# Fitting a minibinder to a Lewinellaceae carrier domain

A phenylalanine sat on one of the target's helices, a greasy ring with acidic residues just a turn or two away. It belonged to a carrier domain-containing protein from Lewinellaceae, and facing it was a helical minibinder of 79 residues.

Target, possibly one domain of the full protein: MEERILTFIKNDLLDDGQLDLTPEDDVLTTGLVSSLAVFRLIDFLEQTFRVRIPAEEMTIENFISVAAMSNYVRSRQTEQQV

Starting binder: SVEEARELARQIRELIEDYARRASSGRSREIVRELRELLAKYENAPAEEIRRAFGQFIDERIPDPGSLLAILLRLILNQ

In silico complex, binder last:
């Protein structure tokens, strides 16, 4: 999961596939991913991992890093299992 | 500058509309409505007035320091 998210950020948002980005890196408060690109990232997470991300769960804790996003998405996948 | 003010308003509008697509609760819809009204009031104002108005809105209406909306809006204002 983390590798797929990292690949999307590098290639699709930043167009820099050689970027040395780790799952723990802060991509949000550093401005690495622009404010508007964050919503493209949320769209990617919803479509790729088949989850819904409501506005109320759009928090710094959930989106500050790829590791945080991965943990959040997995928790949503568990909750949406019927 | 005029160019700075216009770009700032454009970025704020895009952020508001992206957030609006995910606003599913009464609170999030009210925040969207308030942001749209504030932008309509200030979209032709100098950049300094736009920064002041939206900065004050964040402090008064989105006080949660963990809010992604607040952080993203502040990043736009501080460019």
């Amino acid at each position: 999961m983390e590798e797929r998210i990292l690949t999307f950020i590098k290639n699709d948002l930043l167009d820099d596939g050689q970027l040395d980005l780790t799952p723990e890196d802060d991509v949000l408060t550093t401005g690495l991913v622009s404010s508007l690109a964050v919503f493209r990232l949320i769209d990617f997470l919803e479509q790729t991992f088949r989850v819904r991300i409501p506005a109320e769960e759009m928090t710094i804790e959930n989106f500050i890093s790829v590791a945080a996003m991965s943990n959040y998405v997995r928790s949503r996948q568990t909750e949406q299992q019927v | 500058s005029v160019e700075e003010a216009r770009e700032l308003a454009r970025q704020i509008r895009e952020l508001i509309e992206d957030y609006a697509r995910r606003a599913s609760s009464g609170r999030s819809r009210e925040i969207v409505r308030e942001l749209r009204e504030l932008l309509a009031k200030y979209e032709n104002a100098p950049a300094e007035e736009i920064r002041r108005a939206f900065g004050q809105f964040i402090d008064e209406r989105i006080p949660d320091p963990g809010s992604l909306l607040a952080i993203l809006l502040r990043l736009i204002l501080n460019q």

Every structure and effect described here was computed, and none was measured. A script chose the mutations, and each mutant was compared with the baseline, the best design up to that point.

That phenylalanine was the target's F39. The binder's first helix lay across it, its fourth helix met target residues including S35, V38, M58 and I60, and the loop and helix following the first reached target E56.

## Around F39, M58 and E56

The predicted call on D18S was no real difference. The binder's D18, in helix 1, had rested against target F39, and serine did too, although binder R22 slipped off that ring. The acidic group seemed dispensable beside this nonpolar surface.

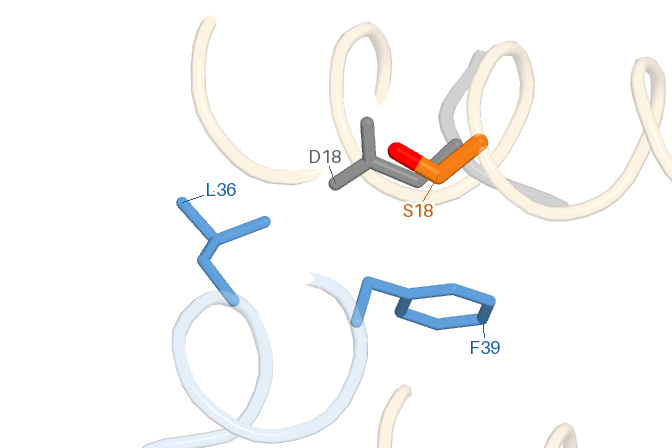
D18S beside target L36 and F39, with the old side chain in gray, the new one in orange and target residues in blue. Only one of the repeated predictions is pictured each time, with dashes for its possible hydrogen bonds; the text goes by what most predictions agree on, which may be fewer bonds.

The L68Q and L75F changes together hurt predicted binding badly. The binder's L68, in helix 4, had nestled among target L28, M58, T59 and F63, with a backbone hydrogen bond to M58, while L75 only grazed the target. The mutant could not be placed reliably. A polar amide in that greasy niche was a plausible cause, but this pair could not establish it.

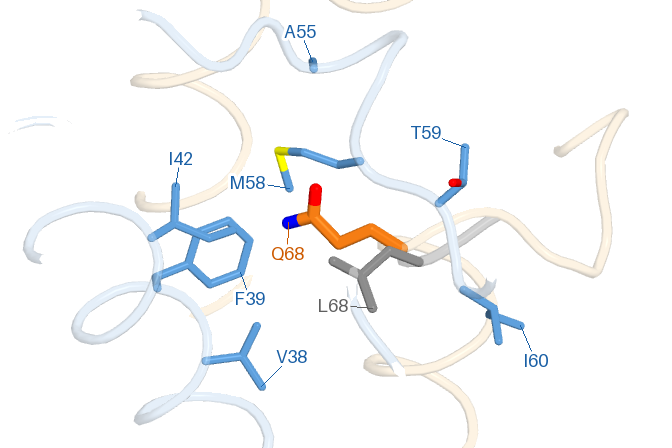
L68Q, with the mutant laid onto the earlier design's pose, near target V38, F39, I42, M58 and I60.

S24A left the binder about equally potent in the prediction. This loop serine had only brushed target P54 and E56, and alanine made no lasting contact, so the hydroxyl had probably contributed little.

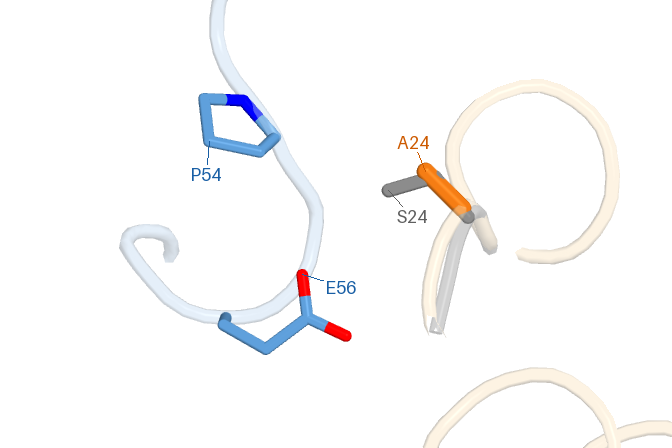
S24A next to target P54 and E56.

## Helix 4 along T29 and S35

For S28A with L72F, the computation gave weaker binding. In the binder's helix 2, alanine could not keep the hydrogen bond from S28 to target E56. In helix 4, phenylalanine still touched target S35, V38 and F39 but lost the leucine's hydrogen bond with S35, which involved the backbone. Binder R22, L68 and I76 shed contacts too. Either mutation could have been responsible.

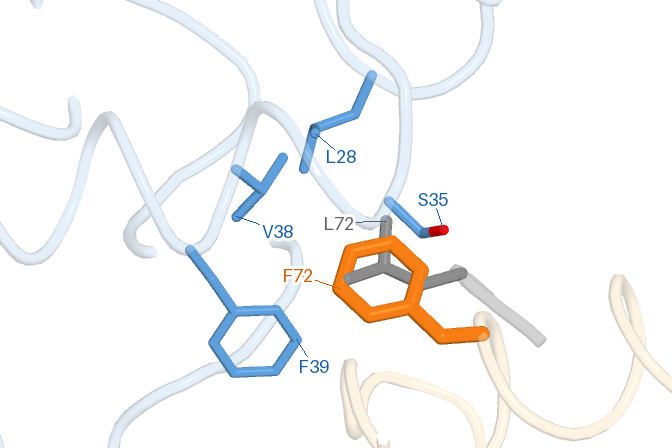
L72F among target L28, S35, V38 and F39.

From what the model said, L75F likely enhanced binding. Leucine had merely skimmed target L28, T29 and S35, whereas the larger ring settled against T29, apparently bridging a gap. Binder Y19 also picked up target M58, while R22 lost F39. L75F entered the baseline, and its success pointed to L68Q as the trouble in the earlier pair.

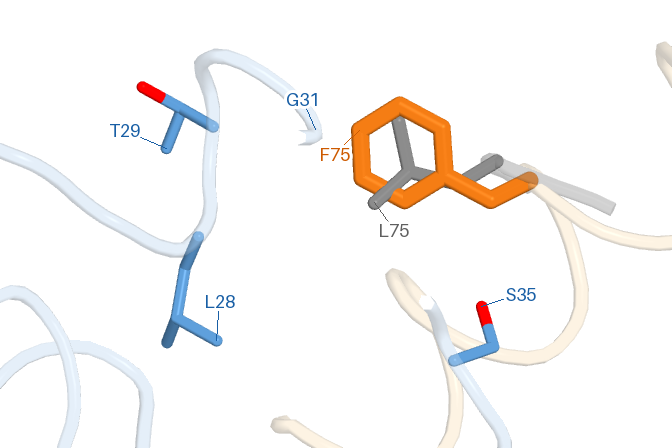
L75F near target L28, T29, G31 and S35.

## Helices 1 and 4 on either side of F39

With R22Y and I76M installed, the binder was predicted to be superior. Tyrosine in helix 1 gave up the arginine's salt bridges to target D43 and E46, but lay against F39 and E46. It kept the contacts with I42, A55 and M58 and the backbone hydrogen bond to A55. In helix 4, methionine met target L36 where isoleucine had met S35.

Both mutations were carried forward. Each added nonpolar contact, so the credit could not be divided, but the salt bridges were evidently not essential.

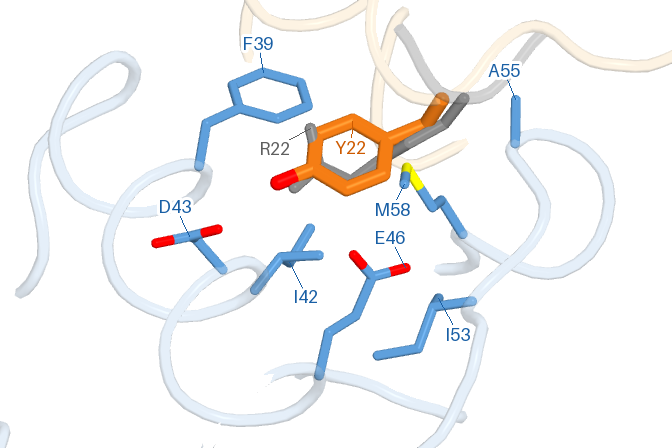
R22Y amid target F39, I42, D43, E46, A55 and M58.

For R21T with L69R, the predicted call was far worse. The binder's R21 had lightly touched target D43, L69 had no consistent target contact, and the mutant had no dependable pose. Such thin contacts did not explain the collapse. A disturbance of the binder's own fold was one possibility.

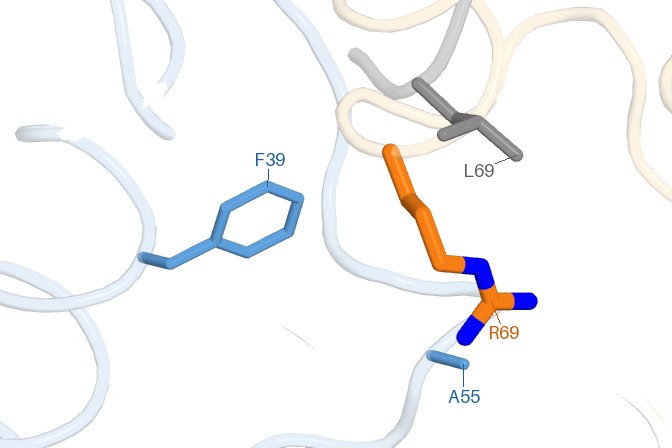
L69R with target F39 and A55.

The L72F change, this time alone, hurt predicted binding. The ring kept target S35 and V38 but lost F39 and the hydrogen bond with S35. Elsewhere, binder L15, L68 and I71 came away from target L36, L28 and T29, respectively. The space seemed to suit leucine's shape, with a rigid ring prying its neighbors loose.

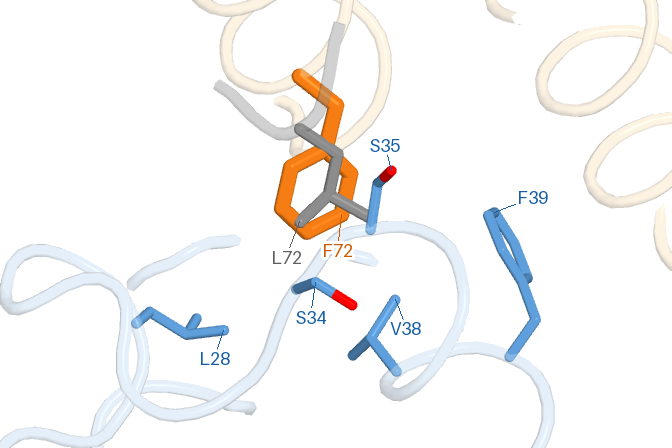
L72F against target L28, S34, S35, V38 and F39.

D18N with Y22F rendered the binder neither clearly more nor less potent in the model. Asparagine stayed on target F39, and phenylalanine reproduced the tyrosine's contacts, although binder L15 lost target L36 and F39. This suggested that the ring at position 22 mattered more than its hydroxyl, and again that position 18 needed no charge. The baseline kept D18 and Y22.

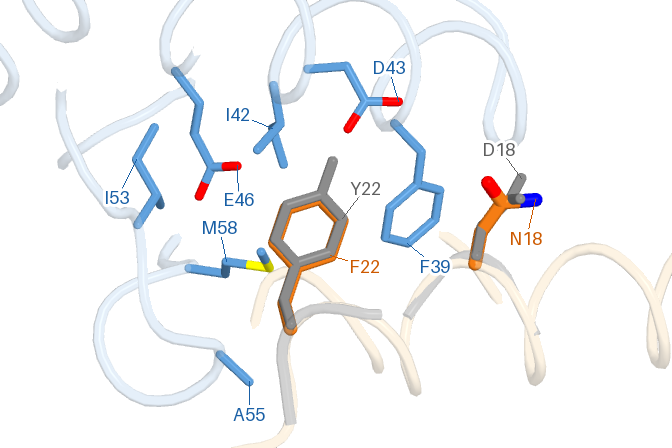
Y22F and D18N beside target F39, I42, D43, E46, A55 and M58.

The computed result for Y19L with R21E was much weaker binding. The binder's Y19 had spanned target F39 and A55, and the mutant found no convincing placement. Leucine may have been too short for that span, or glutamate may have been repelled by target D43, which R21 had grazed. The pair left both explanations open.

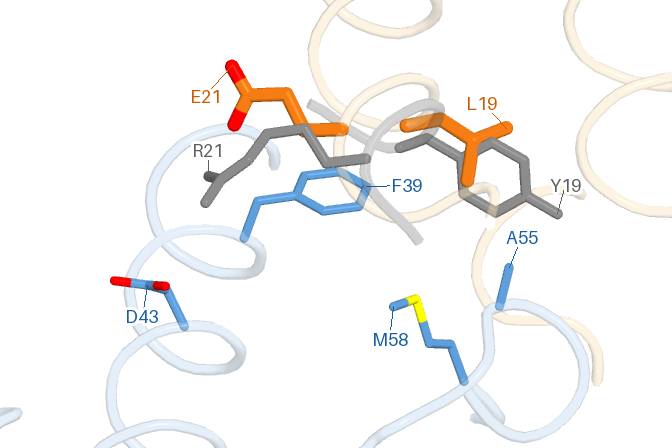
Y19L and R21E near target F39, D43, A55 and M58.

## The target's loops and E56

According to the model, I71F likely strengthened binding. Isoleucine in the binder's helix 4 had touched target T29 and I60, and phenylalanine kept both while reaching L28. Binder F75 lost its contact with T29, but the broader ring at 71 appeared to cover these loop residues well enough to compensate. I71F joined the baseline.

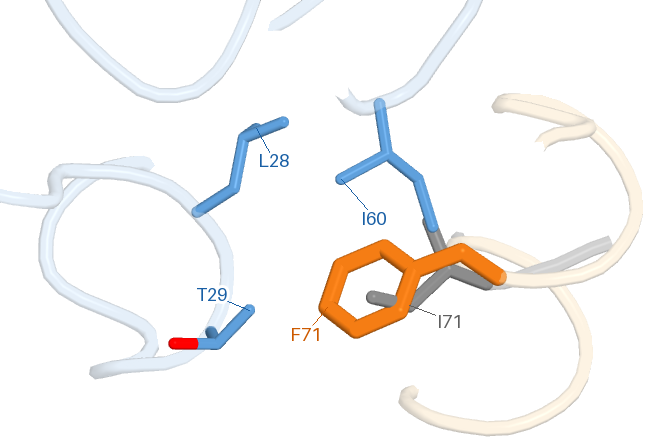
I71F against target L28, T29 and I60.

With S28T and S67D in place, the binder was expected to be a better one. Threonine preserved the serine's hydrogen bond to target E56 and, with its extra methyl group, also leaned on A55 and E56. Binder S25 and Y22 gained contact with E56 and A55, respectively. Loop position 67 only skimmed target M58 and I60, before and after. The contacts hinted at threonine as the contributor, but neither mutation was tested alone, and both were kept.

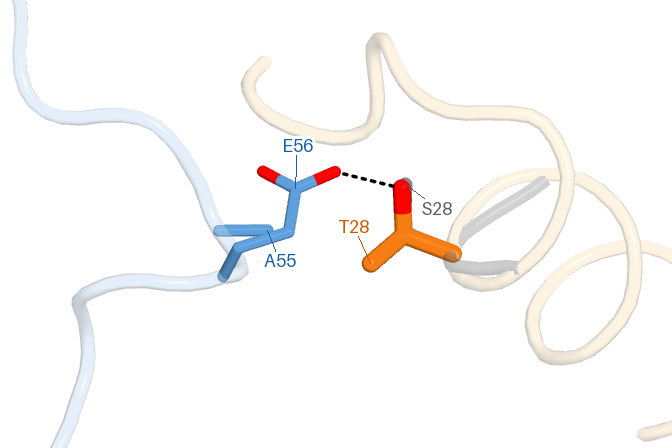
S28T beside target A55 and E56.

S24T drew a predicted call of little difference. Like alanine before it, threonine lost the serine's faint touch on target P54 and E56 at no evident cost. The baseline retained S24.

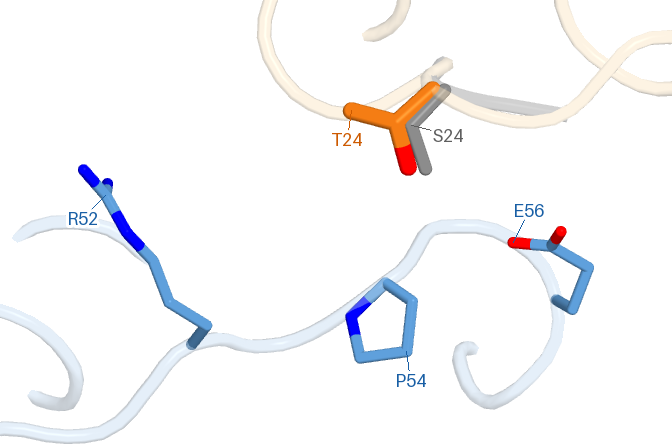
S24T near target R52, P54 and E56.

## The surface between V38 and M58

The Y19R and L72A changes together sharply hurt modelled binding. Arginine held on to target F39 but lost A55. Alanine kept its contact and hydrogen bond with target S35, yet no longer reached V38 or F39. The interface rearranged: binder L68 now touched V38 and F39, D18 left F39, and Y22 traded I42 and E46 for D43. Both mutations removed nonpolar contact, so neither could be singled out.

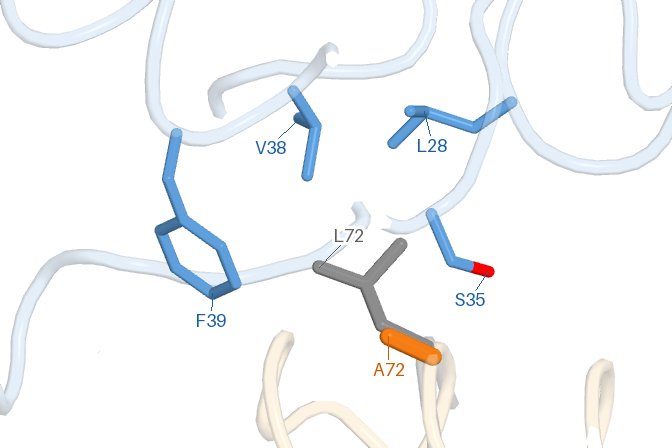
L72A among target L28, S35, V38 and F39.

L68K rendered the binder far less potent in the prediction. Leucine had filled the niche formed by target L28, M58, T59 and F63, and with lysine no trustworthy pose emerged. Burying a charge there would be costly. Together with the glutamine mutant, this suggested that the niche rejected polar side chains, charged or not.

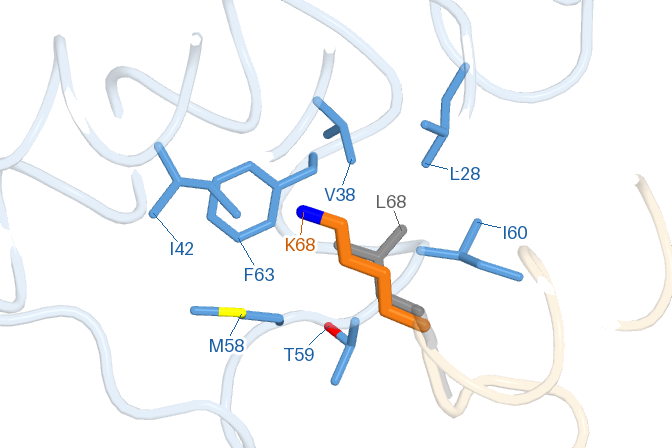
L68K among target L28, V38, I42, M58, T59, I60 and F63.

For Y19R alone, the computation gave much weaker binding. Arginine again touched target F39 without A55. Binder Y22 lost both its packing and its backbone hydrogen bond with A55, and S25 lost a hydrogen bond to target E56. The tyrosine ring thus seemed to brace this whole stretch, a reading also consistent with the leucine mutant. Since Y19R was so damaging by itself, the cost of L72A remained unknown.

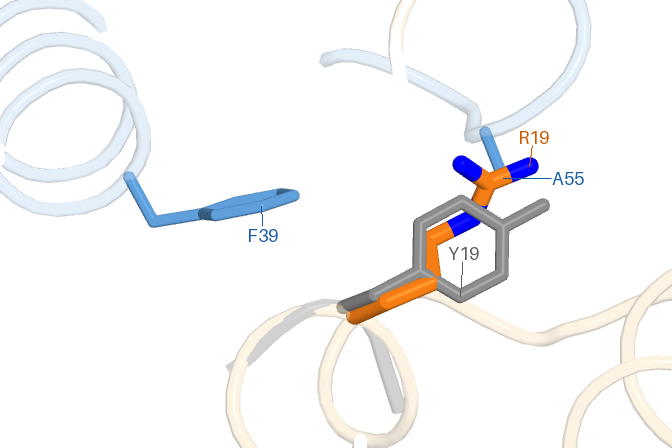
Y19R beside target F39 and A55.

## What the target wants

The best design overall carried R22Y, S28T, S67D, I71F, L75F and I76M. Its predicted binding was far better than the starting binder's, and its interface was modelled with confidence.

Final binder: SVEEARELARQIRELIEDYARYASSGRTREIVRELRELLAKYENAPAEEIRRAFGQFIDERIPDPGDLLAFLLRFMLNQ

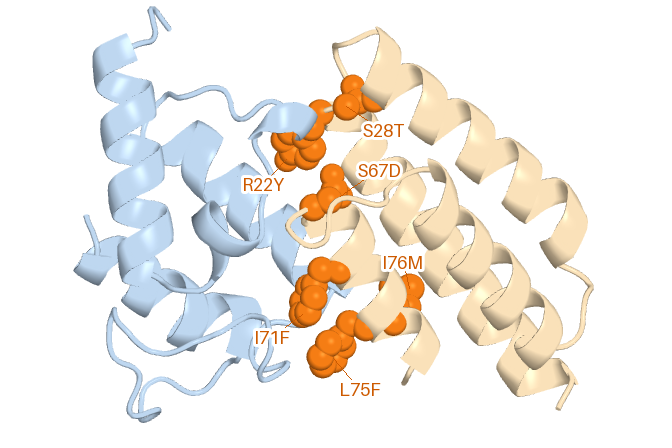
The final complex, with the target in pale blue, the binder in pale orange and the side chains that differ from the start as orange spheres.

The predictions favored broad nonpolar coverage of the target from F39 to A55 and M58. On the binder's helix 1, that meant tyrosine at 19 and an aromatic ring at 22, where salt bridges to target D43 and E46 were dispensable.

On helix 4, they favored leucine at 68, in the niche by target M58 and F63, and leucine at 72, against S35, V38 and F39. Larger rings paid off at 71, over target L28, T29 and I60, and at 75, which ended up on G31. Methionine at 76, on target L36, belonged to a favorable pair.

At the polar edge, the favored design offered small hydroxyl side chains, S25 and T28, to target E56. It also kept backbone hydrogen bonds from binder Y22, G66 and L68 to target A55, I60 and M58. Binder positions 18 and 24 tolerated the small substitutions tried.

The predictions argued against polar or charged side chains at binder position 68, arginine at 19 and phenylalanine at 72. They also urged caution with binder R21 and L69, which hardly contacted the target but were changed only in pairs that fared very poorly.